# Side-chain changes in an antibody Fv modelled against a Frankia DUF2188 protein

The surface covered by the binder comprised part of a helix, a strand and a loop near the C-terminus of a DUF2188 domain-containing protein from Frankia. All structures were predicted, and every effect came from comparing computed interfaces, not from measurement.

Target sequence: MANHKVYRVVPKGGWWQIRHEESFISTHRAKDEGVSIAQKLAIKNQPSQLLLQRADGTTETEWTYDEDQLAPKV

Starting Fv: VH: QVQLVESGGGVVQPGGSLRLSCAASGFIFDFYAMHWVRQVPGKGLEWVAIIGSIRGRTYYADSVQGRFTISRDNSKKTLFLRMNSLRAEDTAVYYCAKNDPRVFGPAYWGQGTLVTVSS VL: DIQMTQSPSTLSASVGDRVTITCRASQGNSEYRAWYQQKPGKAPKLLIYKASNLDSGVPSRFSGSGSGTEFTLTITSLQPEDFATYYCQQRYKPITFGQGTKVEIK

Predicted structure:
């Protein structure tokens, strides 16, 4: 968690922005397109989290991509 | 639409070996962890194995550790389960399933292939 | 070796009934809890993930809740298509299923 790269998909002005941490990456007209592209980035750059955010800044959906989390908890 | 089709099931003697295959379509196979889950007819579900998408890390249920090997061929969009040293208790329908990271579990399942281990 | 324990193992109910299925787990990840429905001869189908989120296309009469060592699936008005076997799942070793609850026509 502390070392996860964080990607966000954020609605802004009728568009959907992809951000990495605080940095702008790209903007997309369709929500589904923005999410799909951000998922590819997050999966490629594990360990990572992807947050689909609402306009008020709350999180609608969260994905965590970290293959080390597949290990059994004992 | 996600489609998963298992094959390779059959009848085998105890101590024998078998390789199951699962053909995947309708999603970007390379991006998702994949599971095998089994079910003895008339009984409950037992998780068997998982393989990761990027680094291909593998984890197994205690009951199969050391005997089964999960693998994948991303160019063929195919998941495999190699089963060695088979025992009667391995008799089950074997399901291939696509992981969903929001679930942390098998979200979409194939229809299964039957493995019967008997003398 | 701890597992998930579902109760009841079998539940007899009528159309329109409210039914509740419970899973108890002594270990595991309380965040990643899921429920599956399985009809005879079919593969399991995901209903609920992360304890309370409905999967796409799942009717709103299904709900999930729970905290700590116990979590539940509730069907508020049982329909004819809901007679099936239900399994809970949690993130433990790394995935553990309950033994199942068969919901039958009374």
């Amino acid at each position: 968690m502390a070392n996860h790269k964080v990607y966000r998909v954020v609605p802004k002005g009728g568009w959907w922005q992809i951000r990495h941490e605080e940095s702008f990456i790209s903007t997309h007209r369709a929500k589904d397109e923005g999410v799909s592209i951000a998922q590819k980035l997050a999966i490629k750059n594990q360990p990572s989290q992807l947050l689909l955010q609402r306009a008020d800044g709350t999180t609608e959906t969260e994905w965590t991509y970290d293959e080390d989390q597949l290990a059994p908890k004992v | 639409q996600v489609q998963l089709v298992e094959s390779g099931g059959g009848v085998v003697q105890p101590g024998g070996s078998l390789r199951l295959s699962c053909a995947a379509s309708g999603f970007i196979f390379d991006f998702y962890a994949m599971h095998w889950v089994r079910q003895v007819p008339g009984k409950g579900l037992e998780w068997v194995a998982i393989i990761g998408s990027i680094r291909g890390r593998t984890y197994y249920a205690d009951s199969v550790q050391g005997r089964f090997t999960i693998s994948r061929d991303n160019s063929k969009k195919t998941l495999f389960l190699r089963m060695n040293s088979l025992r009667a208790e391995d008799t089950a329908v074997y399901y291939c399933a696509k992981n969903d990271p929001r679930v942390f579990g098998p979200a979409y399942w194939g229809q299964g292939t039957l493995v019967t281990v008997s003398s | 070796d701890i597992q998930m324990t579902q109760s009841p193992s079998t539940l007899s109910a009528s159309v329109g009934d409210r039914v509740t299925i419970t899973c108890r787990a002594s270990q595991g990840n309380s965040e990643y809890r899921a429920w599956y429905q399985q009809k005879p001869g079919k593969a399991p189908k995901l209903l609920i993930y992360k304890a309370s989120n409905l999967d796409s296309g799942v009717p709103s009469r299904f709900s999930g809740s729970g905290s700590g060592t116990e979590f539940t699936l509730t069907i508020t008005s049982l329909q004819p298509e809901d007679f099936a076997t239900y399994y809970c799942q949690q993130r433990y070793k790394p995935i553990t299923f309950g033994q199942g609850t068969k919901v039958e026509i009374k």

Residues were numbered sequentially along each chain, not by an antibody scheme. HC and LC mark the binder's heavy and light chains; residues without either label belong to the target. Each variant was made from, and compared with, the best design so far, termed the template. The first template was the starting Fv, which had no reliable binding pose.

## HC I54H and G56H

When HC I54H and G56H were introduced into CDR-H2, predicted binding held steady. Neither design could be placed reliably on the target, so no contacts were available for comparison. The template was kept.

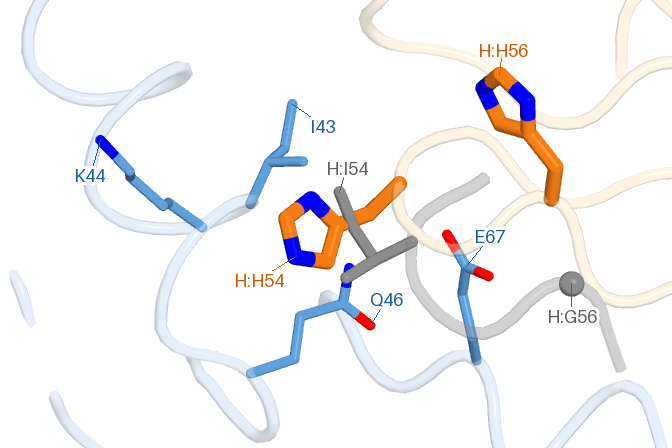
HC I54H and G56H near target I43, K44, Q46 and E67, with old side chains in gray, new ones in orange and target residues in blue. Each close-up shows one of several predicted models, with close polar atoms joined by dashes; some don't hold up in repeat predictions, and the text doesn't count them.

## HC S53K and Y59L

Our calculations indicated that HC S53K and Y59L, both in CDR-H2, disfavored complex formation. Adding a positive charge and removing an aromatic ring left the pose uncertain, and contacts could not explain the decline. Both changes were discarded.

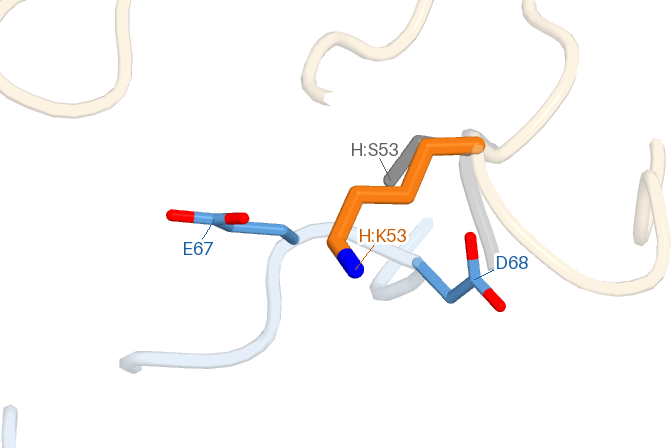
HC S53K near target E67 and D68, with the old binder laid onto the new pose.

## HC R102N and V103I, LC P94G

The binder was changed by HC R102N and V103I in CDR-H3 and LC P94G in CDR-L3. Predicted binding was enhanced, and a defined pose emerged. HC N102 hydrogen-bonded to the backbone of target E62, LC G94 formed a main-chain hydrogen bond with target A71, and HC I103 made no lasting contact. Unlike proline, glycine has an amide hydrogen and considerable flexibility, which may have suited pairing with the target loop. All three changes were carried forward.

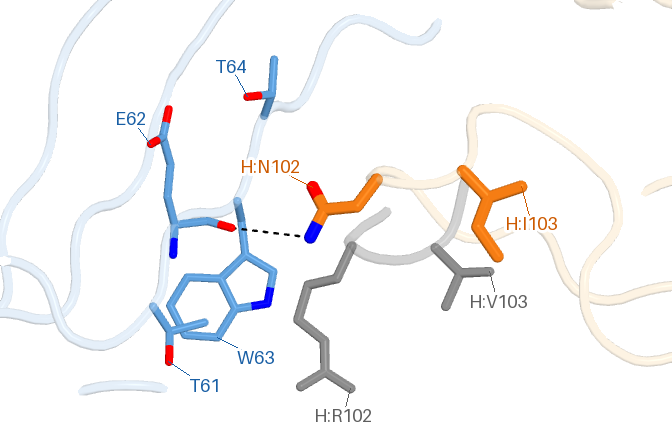
HC R102N and V103I near target T61, E62, W63 and T64.

## HC I54V and P106M

The modelled grip of the HC I54V and P106M variant tightened greatly. HC I54 had rested against K40 and I43 of the target helix; the shorter valine kept I43 and hydrogen-bonded through its backbone to target E67. HC position 106, in CDR-H3, had no persistent contact before or after.

The pose shifted. HC A33 met target L70, HC W47 moved from target P72 to A71, and the HC R55 backbone engaged target E67, while hydrogen bonds from HC S53 to target E67 and HC Y59 to target D68 were lost. Either change could have helped reseat CDR-H2, and both entered the template.

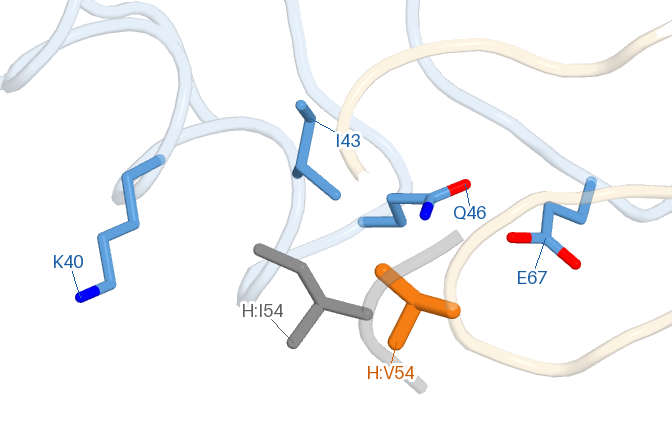
HC I54V near target K40, I43, Q46 and E67.

## HC I50L and G56I, LC G94Y

With HC I50L, HC G56I and LC G94Y in place, predicted binding was much weaker, and the pose became uncertain. In the template, HC I50 of CDR-H2 lay against target L70, while the backbones of HC G56 and LC G94 bonded to target E67 and P72, respectively. Bulky replacements for the glycines may have disturbed these close approaches. The variant was dropped.

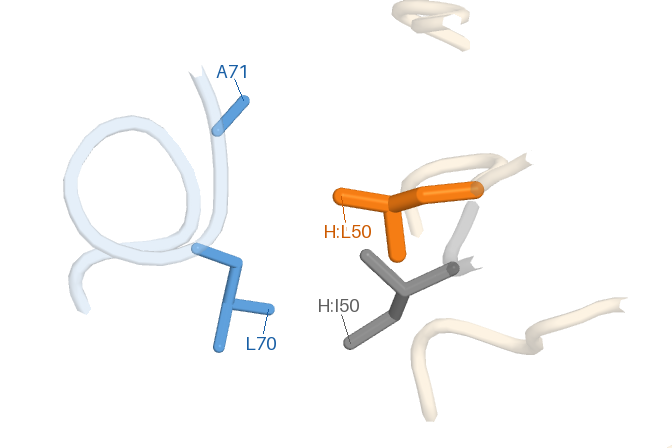
HC I50L near target L70 and A71.

## HC I50W and R57Y, LC G94M

Following HC I50W, HC R57Y and LC G94M, the complex was predicted to be far less stable, with no dependable pose. HC R57 in CDR-H2 had contacted target E67 and formed a salt bridge with D68, which tyrosine could not reproduce. The larger residues may also have crowded target L70 and P72. None was retained.

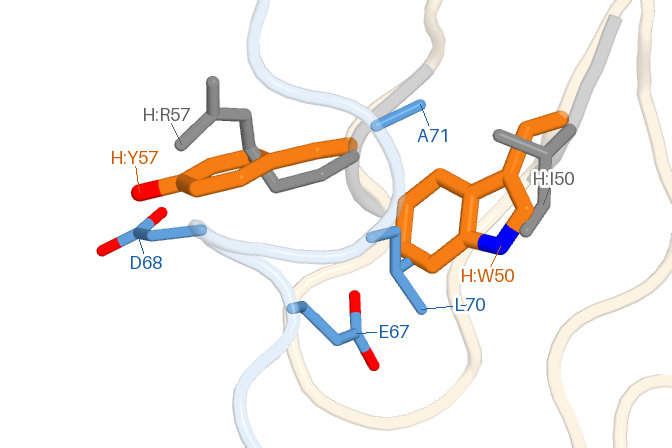
HC I50W and R57Y near target E67, D68, L70 and A71, with the variant laid onto the earlier design's pose.

## HC G52F and F104T, LC G94V

When HC G52F, HC F104T and LC G94V were introduced, computed binding declined sharply. HC G52 in CDR-H2 had only grazed target E67 and L70, whereas phenylalanine pressed against E67. HC T104 in CDR-H3 lost the contact with target T64, and LC V94 lost the main-chain bond to target P72. HC A33 and W47 also disengaged from target L70 and A71, although LC R91 reached L70. The template was unchanged.

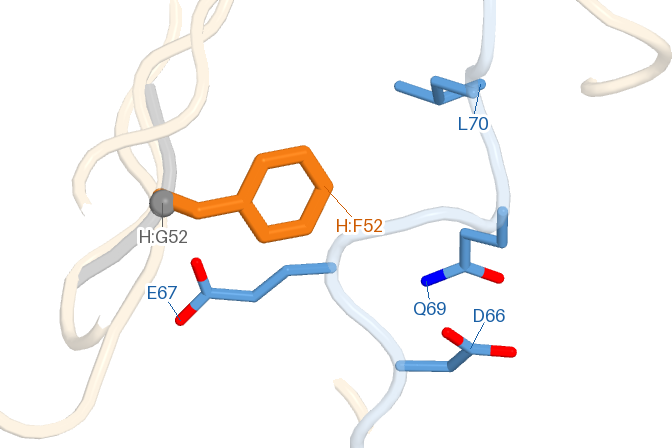
HC G52F near target D66, E67, Q69 and L70.

## HC G52F, V54A and N102R

Our calculations indicated that HC G52F, V54A and N102R were together neutral toward complex formation. HC F52 again met target E67. HC A54 kept its backbone bond to E67 but no longer reached target I43, and HC R102 lay against target T61 and W63, as asparagine had. A new salt bridge from HC R55 to target D68 may have offset lost HC A33 and W47 contacts. The variant was not adopted, but it suggested that HC G52F alone did not explain the preceding decline.

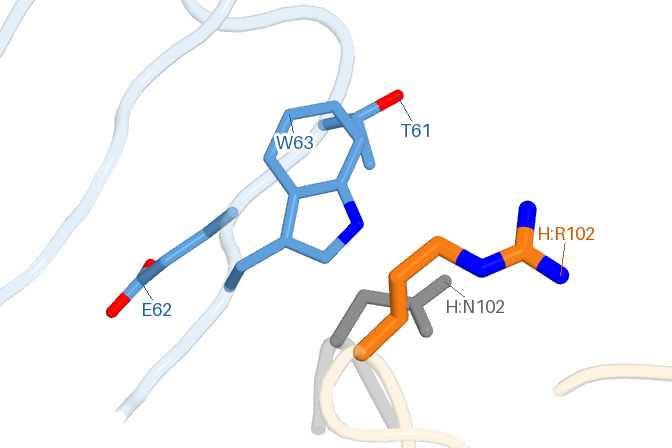
HC N102R near target T61, E62 and W63.

## HC R57Q and Y59A

The binder was changed by HC R57Q and Y59A. Predicted binding was severely impaired, and no reliable pose remained. HC Y59 had hydrogen-bonded to the backbone of target E67 and D68 while covering L70, A71 and P72. Alanine lacked both ring and hydroxyl, and glutamine lacked the charge that had paired HC R57 with target D68. Either loss could have mattered, and the pair was rejected.

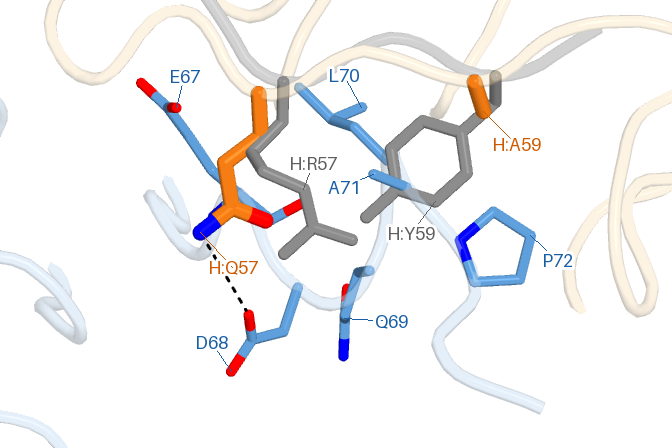
HC Y59A and R57Q near target E67, D68, Q69, L70, A71 and P72.

## HC V54K and LC Y32E

The predicted grip of the HC V54K and LC Y32E variant loosened markedly, leaving the pose unresolved. A long, charged lysine may have fitted poorly where valine had met hydrophobic target I43. LC Y32 in CDR-L1 had made no stable contact, but an indirect effect was possible. Neither change was kept.

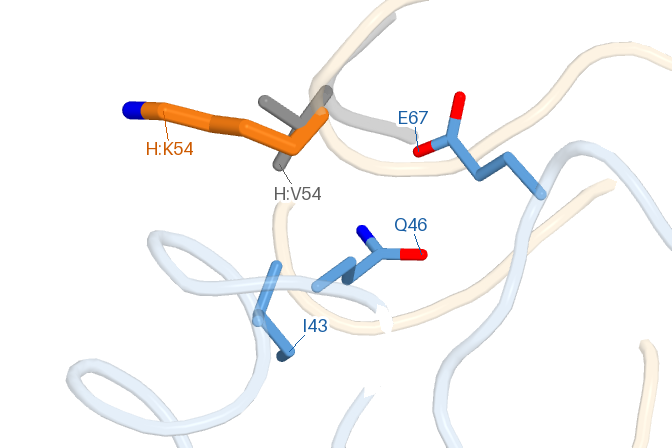
HC V54K near target I43, Q46 and E67.

## HC Y59L and N102E

With HC Y59L and N102E in place, modelled binding was far weaker, and the Fv could not be placed with confidence. Leucine could not supply the tyrosine's hydrogen bonds to the target loop. At HC position 102, which had touched target T61 and W63, glutamate may have been repelled by neighboring target E62. The template stood.

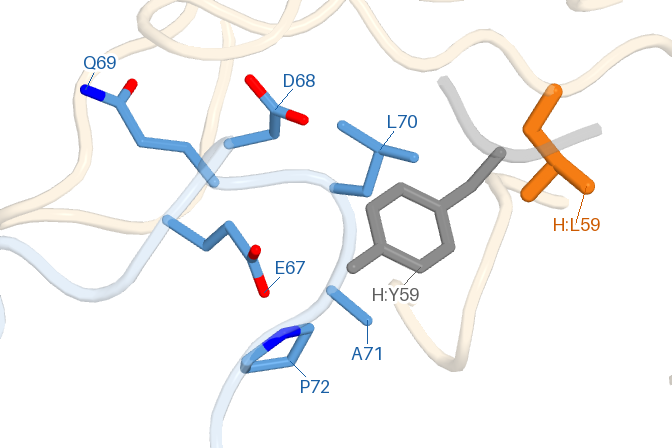
HC Y59L near target E67, D68, Q69, L70, A71 and P72.

## HC P101L and LC Y92F

Following HC P101L and LC Y92F, the computed complex was much less stable. HC P101 had nestled against target W63 and Y65 and formed a main-chain bond with T64; leucine merely brushed T64, Y65 and L70. Proline's rigidity may have held CDR-H3 against the strand. LC position 92, in CDR-L3, lost a marginal contact with target P72. New bonds to target D68 and Q69 accompanied lost contacts with S36, T61 and K73. The variant was set aside.

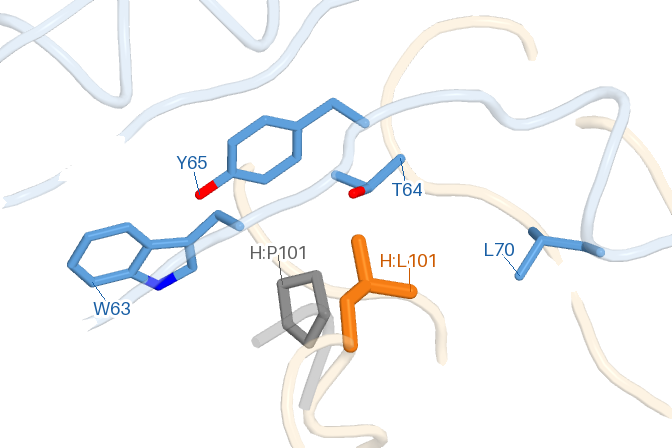
HC P101L near target W63, T64, Y65 and L70.

## HC S53T and G56K

When HC S53T and G56K were introduced, predicted binding improved. Both positions preserved their backbone bonds to target E67, and threonine added hydrogen bonds to target Q46 and E67. HC R55 exchanged a bond to the target Q46 backbone for a salt bridge with D68. The threonine's methyl group may have oriented its hydroxyl, while lysine may have complemented the acidic loop. Glycine was evidently not essential at HC position 56. Both changes were carried forward.

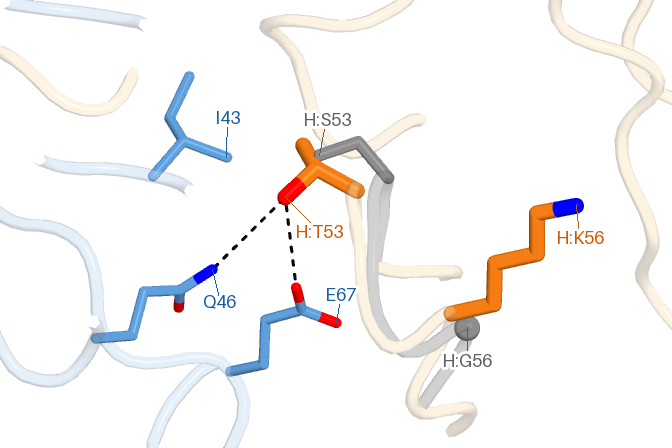
HC S53T and G56K near target I43, Q46 and E67.

## HC R57K and N99H, LC Y92G

Our calculations indicated that HC R57K, HC N99H and LC Y92G favored complex formation. Lysine preserved the arginine's contacts with target E67 and its salt bridge with D68. HC position 99, in CDR-H3, and LC position 92 still only skimmed target L70 and P72, respectively. Elsewhere, HC F104 moved from target T64 to L70, and LC R91 switched its backbone partner from target L70 to Q69. These contacts did not clearly explain the gain. The variant became the template.

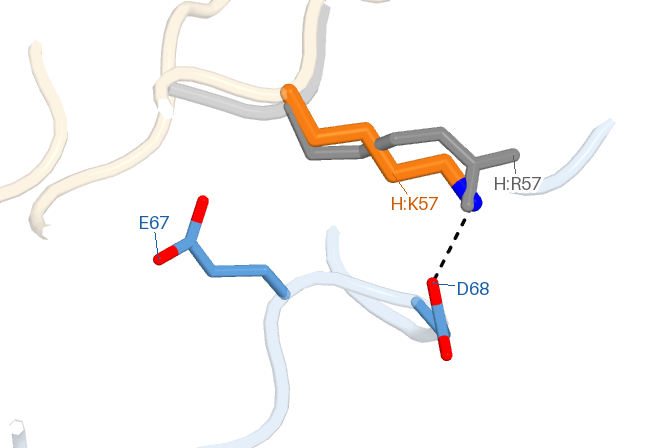
HC R57K near target E67 and D68.

## HC G52V and R55Y, LC G92M

The binder was changed by HC G52V, HC R55Y and LC G92M. Predicted binding was impaired. Valine leaned on target E67, but tyrosine lost both the backbone bond to E67 and the salt bridge with D68, and methionine made no lasting contact. As with phenylalanine at HC position 52, HC A33 and W47 left target L70 and A71. HC T53 also lost target Q46. The missing charge plausibly contributed, and the changes were discarded.

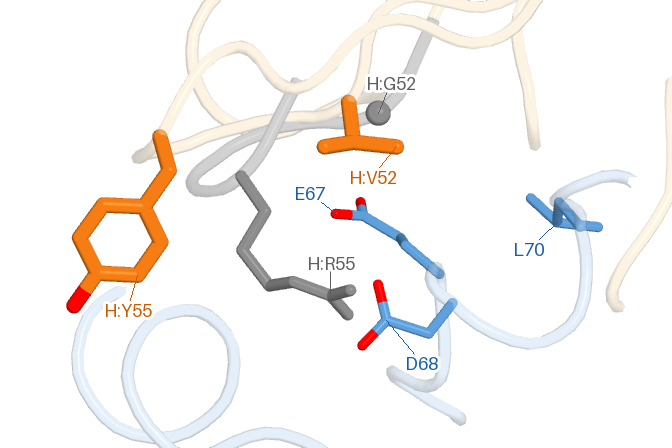
HC G52V and R55Y near target E67, D68 and L70.

## HC F104Q and A107D

The modelled grip of the HC F104Q and A107D variant tightened. HC position 104 traded its contact with target L70 for a hydrogen bond to the target T64 backbone, while HC position 107 in CDR-H3 remained without steady contact. HC N102 and LC R91 gained bonds to the backbones of target E62 and L70, respectively, although HC Y59 lost target P72. Glutamine's long amide side chain may have suited the strand's exposed backbone. Both changes were retained.

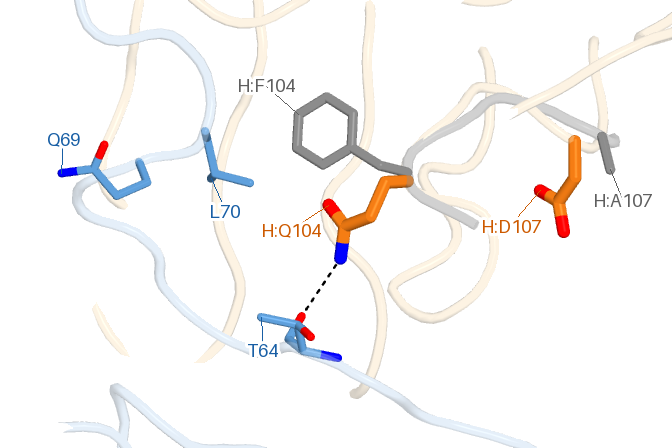
HC F104Q and A107D near target T64, Q69 and L70.

## The resulting design and the target's preferences

This last variant was the best overall, with a confidently modelled interface and far stronger predicted binding than the starting Fv.

Final Fv: VH: QVQLVESGGGVVQPGGSLRLSCAASGFIFDFYAMHWVRQVPGKGLEWVAIIGTVRKKTYYADSVQGRFTISRDNSKKTLFLRMNSLRAEDTAVYYCAKHDPNIQGMDYWGQGTLVTVSS VL: DIQMTQSPSTLSASVGDRVTITCRASQGNSEYRAWYQQKPGKAPKLLIYKASNLDSGVPSRFSGSGSGTEFTLTITSLQPEDFATYYCQQRGKGITFGQGTKVEIK

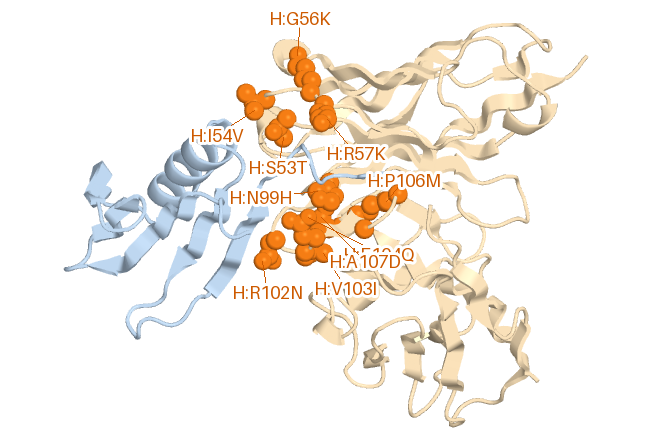
The whole final complex, with the target in pale blue, the binder in pale orange and side chains that differ from the start as orange spheres.

Because changes were always combined, preferences at single positions remained inferences. At target E67 and D68, the predictions favored backbone hydrogen bonds from HC residues 53 to 57, a small hydroxyl side chain at HC 53 and positive charges at HC 55 and 57. Target L70 and A71 were covered by hydrophobic HC A33, W47, I50 and Y59 and LC I95. LC G94 and R91 bonded to the loop's backbone, and HC D62 and LC D1 paired with target K73.

Along the target strand, the predictions favored proline at HC 101 and amides at HC 102 and 104, although arginine was tolerated at HC 102 in one combination. The target helix was met by aromatic HC F31 and compact, hydrophobic HC V54.

The predictions disfavored combinations that removed the charge at HC 55 or 57, replaced HC I50, Y59 or P101, enlarged LC G94, or placed lysine at HC 54 or glutamate at HC 102.